# Shaping an antibody Fv against BIRC3

How does a binder grip a surface where oily and aromatic side chains lie among charges and exposed backbone? It must cover the greasy patches while giving partners to the polar groups it takes away from water. That is the problem posed by this site on human baculoviral IAP repeat-containing protein 3 (BIRC3). All structures and outcomes here are computed, not measured: each effect comes from comparing predicted complexes.

The target sequence: MGSSHHHHHHSSGLVPRGSHMLSCELYRMSTYSTFPAGVPVSERSLARAGFYYTGVNDKVKCFCCGLMLDNWKRGDSPTEKHKKLYPSCRFVQSLNSV

The starting Fv: VH: EVQLEQSGAELMKPGASVKISCKATGYTSPYLRIEWIKQRPGHSLEWIGEIIPKEGKTYYNEKVKGKVTFTADASSNTAYMQLSSLTSEDSAVYYCARRQDGETYWGQGTTLTVSS VL: DIELTQSPATLSVTPGDSVSLSCRASQSVFIILHWYQQKSHESPRLLIKYASERLSGIPSRFSGSGSGTDFTLSINSVETEDFGVYFCQQDLRMPATFGGGTKLDIK

Backbone model:
């Protein structure tokens, strides 16, 4: 049910399971207050991809599937990397429905 | 259904080394991490660290640095934990665990007994 | 390291009683706090993830609440199969840490 920023029509396939605050992009954004300044991917793009910040280096975790990623490089797309590495994630699949 | 099967109980002498295995079966991914957790009798659970099998990337609790080494064979979906220079403080049940798809799957535990 | 302090250490109750178990974190873990049940000679079982989300198959008498530093696991009308040890766990910050546990005993 998350972000009103959805600039295109989102699927109505929101799954009732996982309605805790981490299913909300804005709440995941709140975990990034200490995110390192030099990381070449944005906090917003990480949160949009389902990740919350762990507080350690640039390490992030997906609230839905548990995938953990770090060492972000310029040009990385958090969403595309998430889809590539664990395409069966329910959150990733909700993104694919567009 | 994901299942984690660990190697059997070990009885070891002080100063030895031991290697404990954790094999994942069912749908899983070598990009997802395997975690290791220690539980001494009558004590709480202690996170030892984790490994991402495909990349061989490891993270250790600072308290166990130099004691523990993780490895993995991504092709067989098996993670390993080696403990070195064993002491009685290493006597515990050791679990592997994997967080996947909103669940946390635990191995059955491997009991390590270190006695002289 | 984030320290999790559970209280009470032991809670003795009669089946049918309602109880609350406390977990307090030394710094905010947002809602990234999980509850496990461990029975004798078994691996831990995840009951509640992210402070309040009950896992499939967990009875509705279990509920979790809290955010930040103070968390509660509630069991409404304890049943005999609920006796065991309950641990809270945070895995926001590395190293992941567990509370010392609350043992739920039959009175």

Numbering runs sequentially along each chain, not by an antibody convention. Binder residues carry VH or VL, and unprefixed residues belong to the target. Each mutant is built on and compared with the template, the best design so far.

## VL p.Arg54Gln and VL p.Leu55Asn

Is predicted binding lower or higher after VL p.Arg54Gln and VL p.Leu55Asn? Higher, so this mutant becomes the template. Neither CDR-L2 position holds a steady target contact before or after, which suggests an indirect effect. In CDR-L3, VL Asp91 and VL Arg93 gain backbone-mediated hydrogen bonds to Tyr52 and Thr31 respectively, and VL Leu92 settles against Thr31.

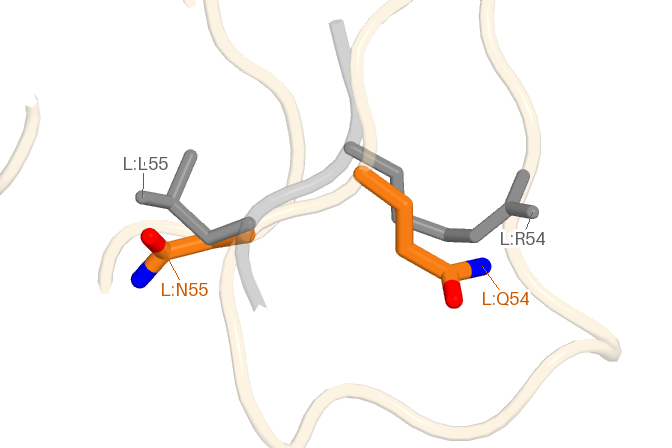
VL p.Arg54Gln and VL p.Leu55Asn, with old side chains gray and new ones orange; target residues, blue in other close-ups, are too distant to appear. In every panel, a dashed line is a polar contact in that particular model; some don't hold up in repeat predictions, and the text doesn't count them.

## VL p.Ser56Arg and VL p.Asp91Leu

Is the mutant with VL p.Ser56Arg and VL p.Asp91Leu predicted to be the better binder? No, far worse, with no reliable placement on the target. VL Ser56 has no steady contact, whereas VL Asp91 makes backbone-mediated hydrogen bonds with Tyr52 and Lys61. An oily leucine may suit that polar spot poorly, though either swap could be responsible.

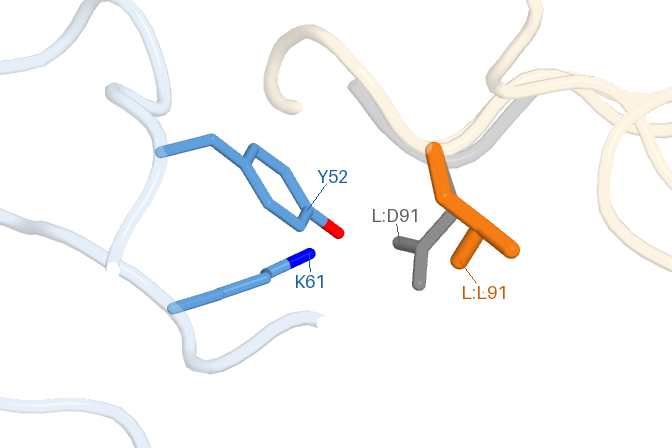
VL p.Asp91Leu laid onto the template's pose, beside Tyr52 and Lys61.

## VH p.Asp101Glu and VL p.Ile31Val

How would VH p.Asp101Glu and VL p.Ile31Val change the interaction? They are predicted to weaken it. In CDR-H3, the longer glutamate still bonds to Tyr86 but loses the main-chain hydrogen bond with Cys65. In CDR-L1, the shorter valine keeps Met21 and Leu22 but stops packing against Tyr27. Even one methylene may matter in a close fit.

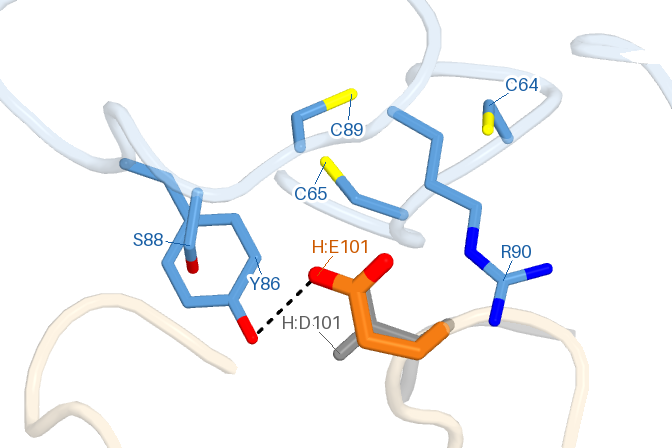
VH p.Asp101Glu near Cys64, Cys65 and Tyr86.

## VH p.Arg33Ala and VL p.Arg93Trp

What's the verdict on VH p.Arg33Ala and VL p.Arg93Trp? Strongly unfavourable in the prediction, which finds no convincing complex. In the template, VH Arg33 lies against Met68 and bonds to the Gly66 backbone, while VL Arg93 bonds to the backbones of Thr31 and Tyr53. Tryptophan cannot reproduce arginine's fan of hydrogen-bond donors, but this pair cannot tell us which loss matters.

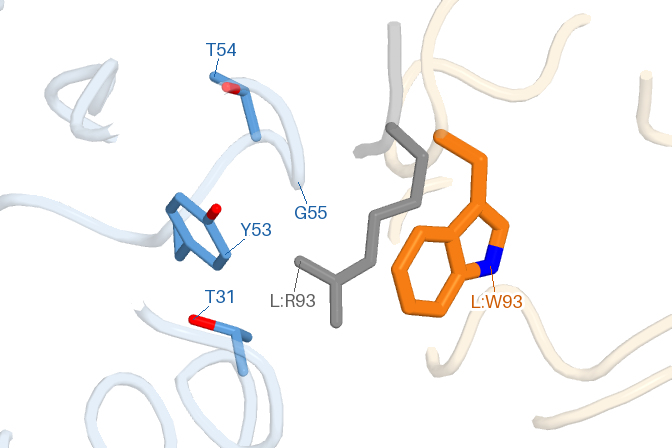
VL p.Arg93Trp laid onto the template's pose, near Thr31 and Tyr53.

## VH p.Tyr31Ala and VL p.Asp91Gln

Do VH p.Tyr31Ala and VL p.Asp91Gln hurt predicted binding? Yes, badly, leaving the pose uncertain. Alanine removes the CDR-H1 ring that covers Leu85. Glutamine stays polar but is longer than aspartate and has no negative charge to offer near Lys61. Both changes may contribute.

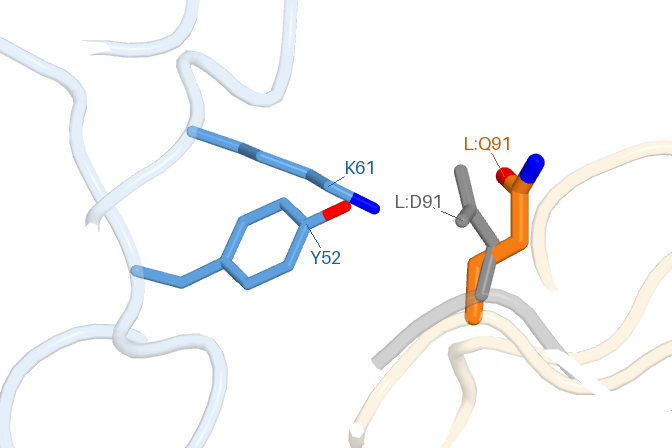
VL p.Asp91Gln laid onto the template's pose, beside Tyr52 and Lys61.

## VL p.Gln54Arg

Is VL p.Gln54Arg predicted to strengthen or weaken binding? To strengthen it, giving a new template that differs from the start only by VL Asn55. The restored arginine, like the glutamine, makes no steady contact. VL Tyr50 picks up His20 while VL Asp91 loses its bond to Tyr52, a trade that does not clearly explain the gain.

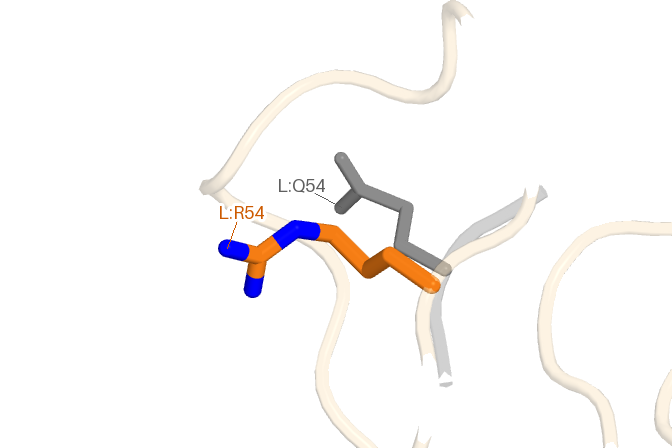
VL p.Gln54Arg, with no target residue near enough to draw.

## VH p.Gln100Glu and VL p.Ile32Phe

Is predicted binding lower or higher after VH p.Gln100Glu and VL p.Ile32Phe? Lower. Both keep their partners: the glutamate bonds to Tyr86, and the phenylalanine rests on Leu22 and Tyr52. Yet the hydrogen bonds from VH Tyr27 to Ser88 and from VH Asp101 to Cys65 disappear. The added charge or bulk may disturb the surrounding fit.

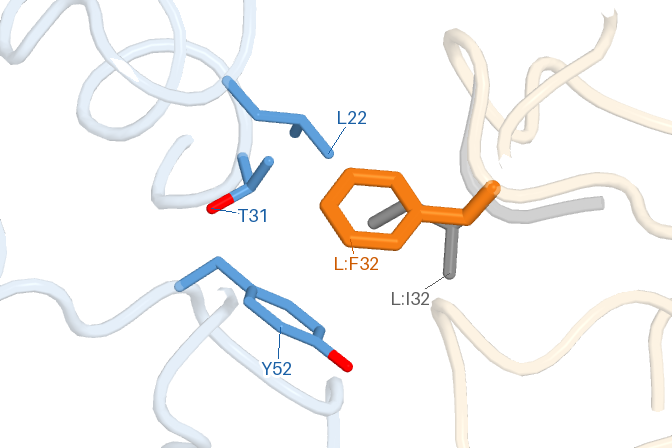
VL p.Ile32Phe among Leu22, Thr31 and Tyr52.

## VL p.Phe30Leu and VL p.Arg93Leu

Is the mutant with VL p.Phe30Leu and VL p.Arg93Leu predicted to be the better binder? No, much worse, and its docking is unreliable. VL Phe30 spreads its ring across Tyr27, Ser30 and Thr31, a helical patch that leucine probably covers less well. The other leucine has no side-chain donors for the backbone groups that VL Arg93 holds.

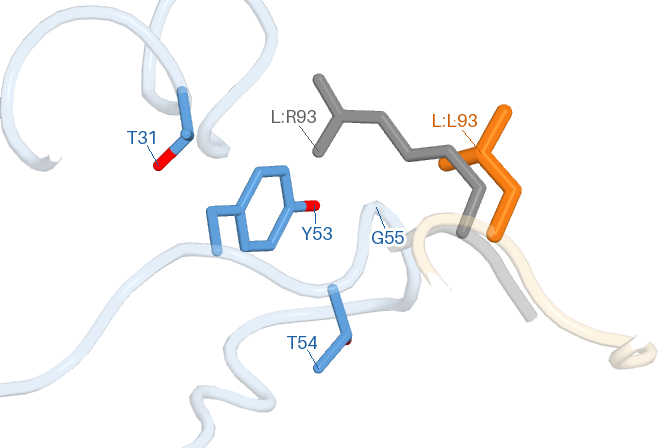
VL p.Arg93Leu near Thr31, Tyr53 and Gly55.

## VL p.Arg93Leu

How would VL p.Arg93Leu alone change the interaction? It is predicted to weaken it greatly. Leucine leans on Gly55 in place of the bonds to Thr31 and Tyr53. The pose shifts, and neighbouring VL Leu92 and VL Met94 lose contacts with Thr31 and Thr54. This swap suffices for a large loss, suggesting that the arginine anchors CDR-L3.

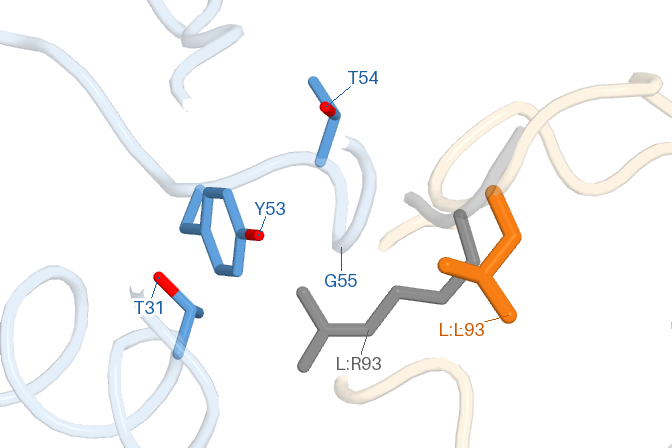
VL p.Arg93Leu beside Thr31, Tyr53, Thr54 and Gly55.

## VH p.Ile52Glu and VH p.Arg99Phe

What's the verdict on VH p.Ile52Glu and VH p.Arg99Phe? Favourable: predicted binding improves, and both swaps enter the template. In CDR-H2, glutamate gives up isoleucine's faint touch on Met68. In CDR-H3, phenylalanine sits against Cys65 and Gly66, which arginine only grazes; a flat ring plausibly suits the surface that glycine leaves open. VL Asp91 also trades its backbone bond with Lys61 for a salt bridge, and VL Met94 reaches Met68. Neither swap can claim the credit alone.

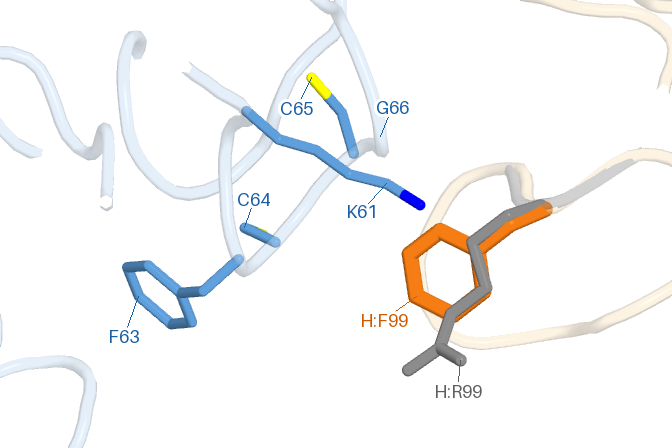
VH p.Arg99Phe beside Lys61, Cys65 and Gly66.

## VH p.Asp101Tyr and VL p.Ile31Val

Do VH p.Asp101Tyr and VL p.Ile31Val hurt predicted binding? Yes, severely. Tyrosine still lies against Tyr86 and reaches Ser88, but forfeits aspartate's hydrogen bonds with Cys65 and Tyr86. The valine keeps all of isoleucine's partners this time, so suspicion falls mainly on the bulky ring.

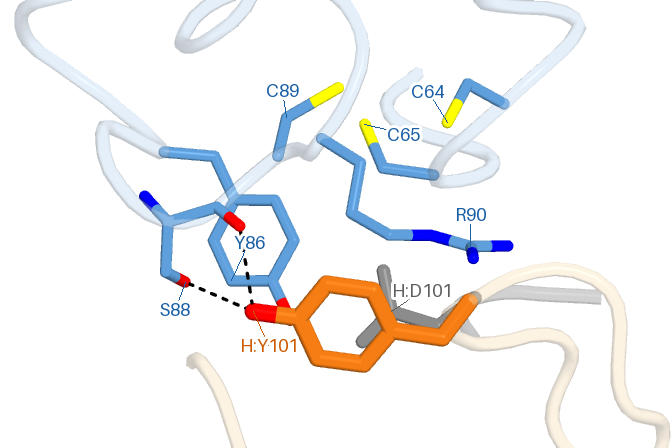
VH p.Asp101Tyr near Cys65, Tyr86 and Ser88.

## VH p.Ser29Arg and VL p.Ile32Leu

Are VH p.Ser29Arg and VL p.Ile32Leu predicted to strengthen or weaken binding? To weaken it sharply, with no dependable pose. Little VH Ser29 sits against Tyr86, where arginine may not fit. VL Ile32 nestles against Leu22 and Tyr52, and leucine, though equally oily, branches differently. The two effects cannot be separated.

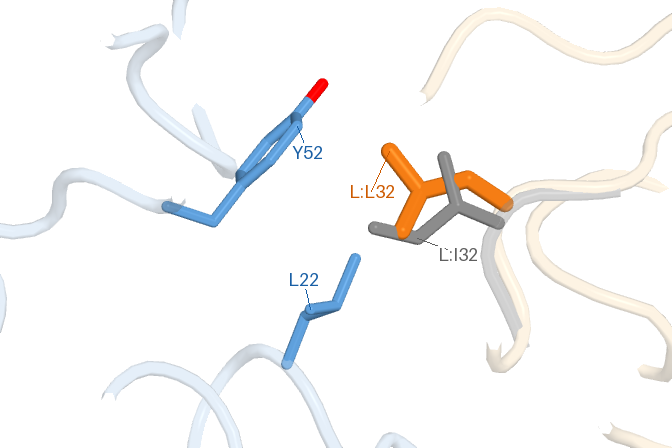
VL p.Ile32Leu beside Leu22 and Tyr52.

## VH p.Ser29Arg and VH p.Asp101Ser

Is predicted binding lower or higher after VH p.Ser29Arg and VH p.Asp101Ser? Far lower. The arginine leaves Tyr86 and merely brushes Ser88. The serine also loses Tyr86, and its main-chain bond moves from Cys65 to Cys64. As the pose shifts, VH Leu32 lets go of Leu67 and Tyr86, so the grip around that tyrosine seems to fail as a unit.

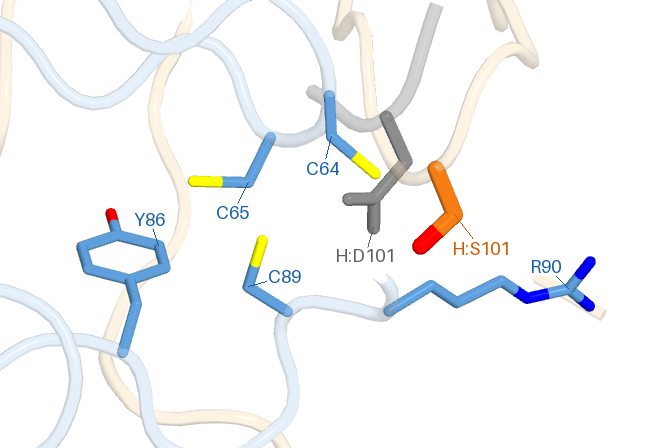
VH p.Asp101Ser near Cys64, Cys65 and Tyr86.

## VL p.Glu53Ser and VL p.Asp91Tyr

Is the mutant with VL p.Glu53Ser and VL p.Asp91Tyr predicted to be the better binder? No, worse. The CDR-L2 swap only exchanges a glancing contact with Gly18 for one with His20. Tyrosine finds Met68 but surrenders the Lys61 salt bridge and the bond to Tyr52, probably a poor bargain beside a positive charge.

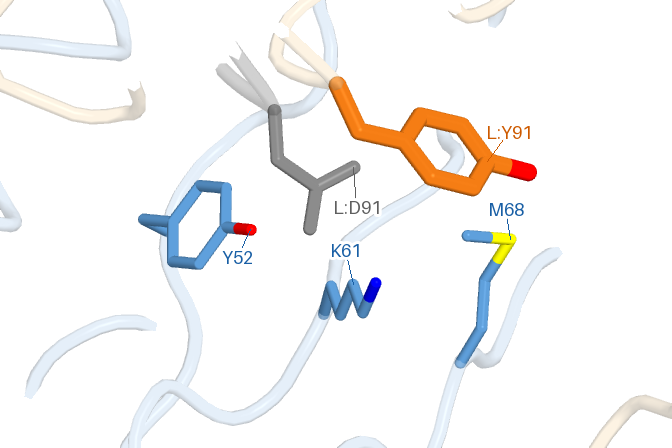
VL p.Asp91Tyr among Tyr52, Lys61 and Met68.

## VH p.Leu32Gly and VL p.Phe30Gly

How would VH p.Leu32Gly and VL p.Phe30Gly change the interaction? They are predicted to weaken it drastically. Neither glycine holds a steady contact, so Leu67 and Tyr86 lose their leucine, the Tyr27 helix loses its phenylalanine, and the pose moves. Lost hydrophobic burial and floppier loops are both plausible causes.

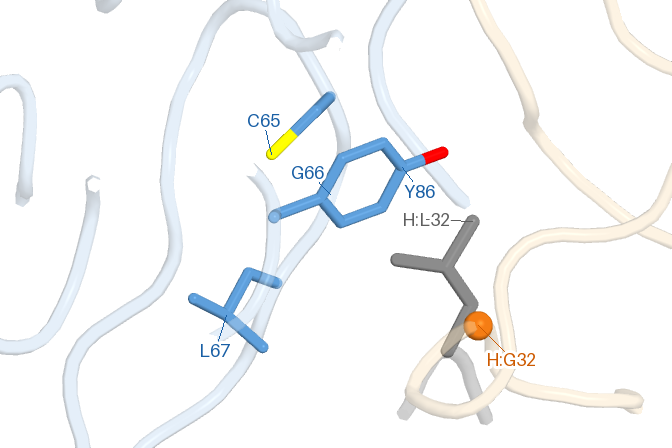
VH p.Leu32Gly near Leu67 and Tyr86.

## VL p.Ile31Pro and VL p.Arg93Gln

What's the verdict on VL p.Ile31Pro and VL p.Arg93Gln? Very unfavourable, with much weaker binding predicted. Proline, which constrains the backbone and lacks an amide hydrogen, loses Met21, Leu22 and Tyr27, and neighbouring VL Phe30 slips off Ser30 and Thr31. Glutamine only skims Thr54, so polarity without arginine's reach and charge appears insufficient.

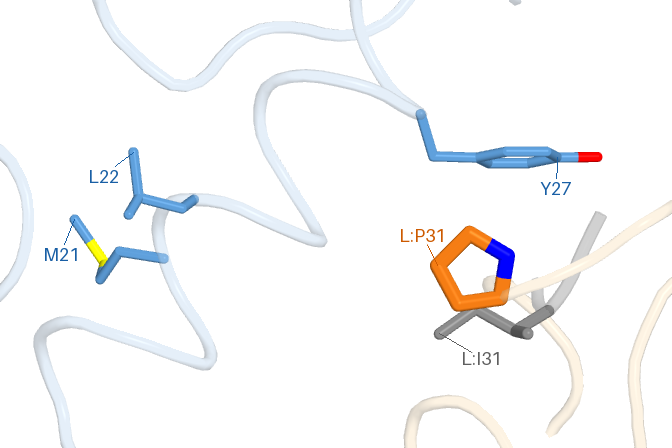
VL p.Ile31Pro beside Met21, Leu22 and Tyr27.

## VH p.Arg33Ser

Does VH p.Arg33Ser hurt predicted binding? No, it is essentially unchanged, and the template stays. Arginine rests on Met68 but brings its charge close to the like charge of Lys59. Serine removes that repulsion and most of the packing, effects that may cancel. This hints that VL p.Arg93Trp drove the earlier loss with VH p.Arg33Ala, although the templates differ.

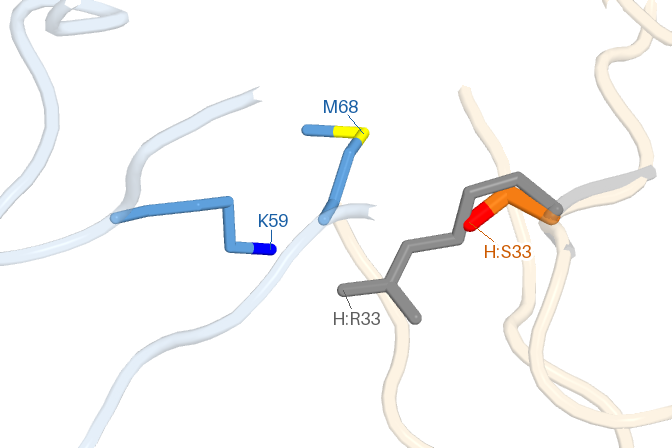
VH p.Arg33Ser near Lys59 and Met68.

## The resulting design

The best design carries VH p.Ile52Glu, VH p.Arg99Phe and VL p.Leu55Asn. It is predicted to bind far better than the start, with a confidently modelled interface.

Its sequence: VH: EVQLEQSGAELMKPGASVKISCKATGYTSPYLRIEWIKQRPGHSLEWIGEIEPKEGKTYYNEKVKGKVTFTADASSNTAYMQLSSLTSEDSAVYYCARFQDGETYWGQGTTLTVSS VL: DIELTQSPATLSVTPGDSVSLSCRASQSVFIILHWYQQKSHESPRLLIKYASERNSGIPSRFSGSGSGTDFTLSINSVETEDFGVYFCQQDLRMPATFGGGTKLDIK

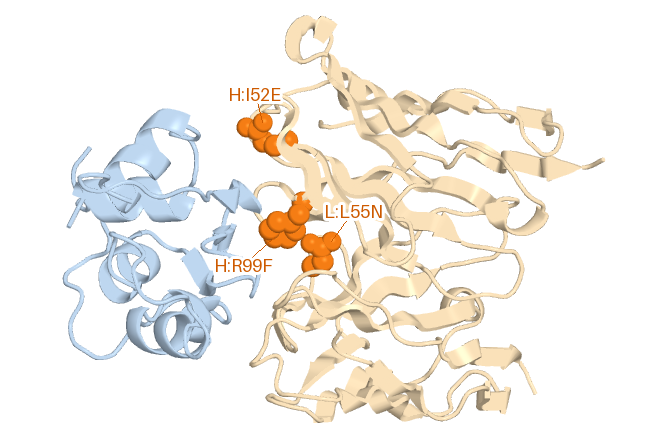
The final complex, with the target pale blue, the binder pale orange and side chains changed from the start as orange spheres.

## What does this target want?

The predictions favor two hydrophobic grips. VL Phe30, VL Ile31 and VL Ile32 cover the region of Leu22, Tyr27 and Tyr52, while VH Tyr31 and VH Leu32 cover Leu85, Leu67 and Tyr86, with small VH Ser29 alongside. An aromatic VH Phe99 against Cys65 and Gly66 is favored too, at least together with VH Glu52.

They also favor precisely sized polar anchors: VL Arg93 for the Thr31 and Tyr53 backbone, VL Asp91 beside Lys61, and VH Asp101 between Cys65 and Tyr86. The arginine has the firmest support, since most other positions change only in pairs. VH position 33 tolerates serine, and asparagine at VL position 55 appears to help without steady contact.

The predictions argue against trading those anchors for oily or aromatic side chains, resizing the snug hydrophobic residues, and putting glycine or proline at the CDR1 contacts.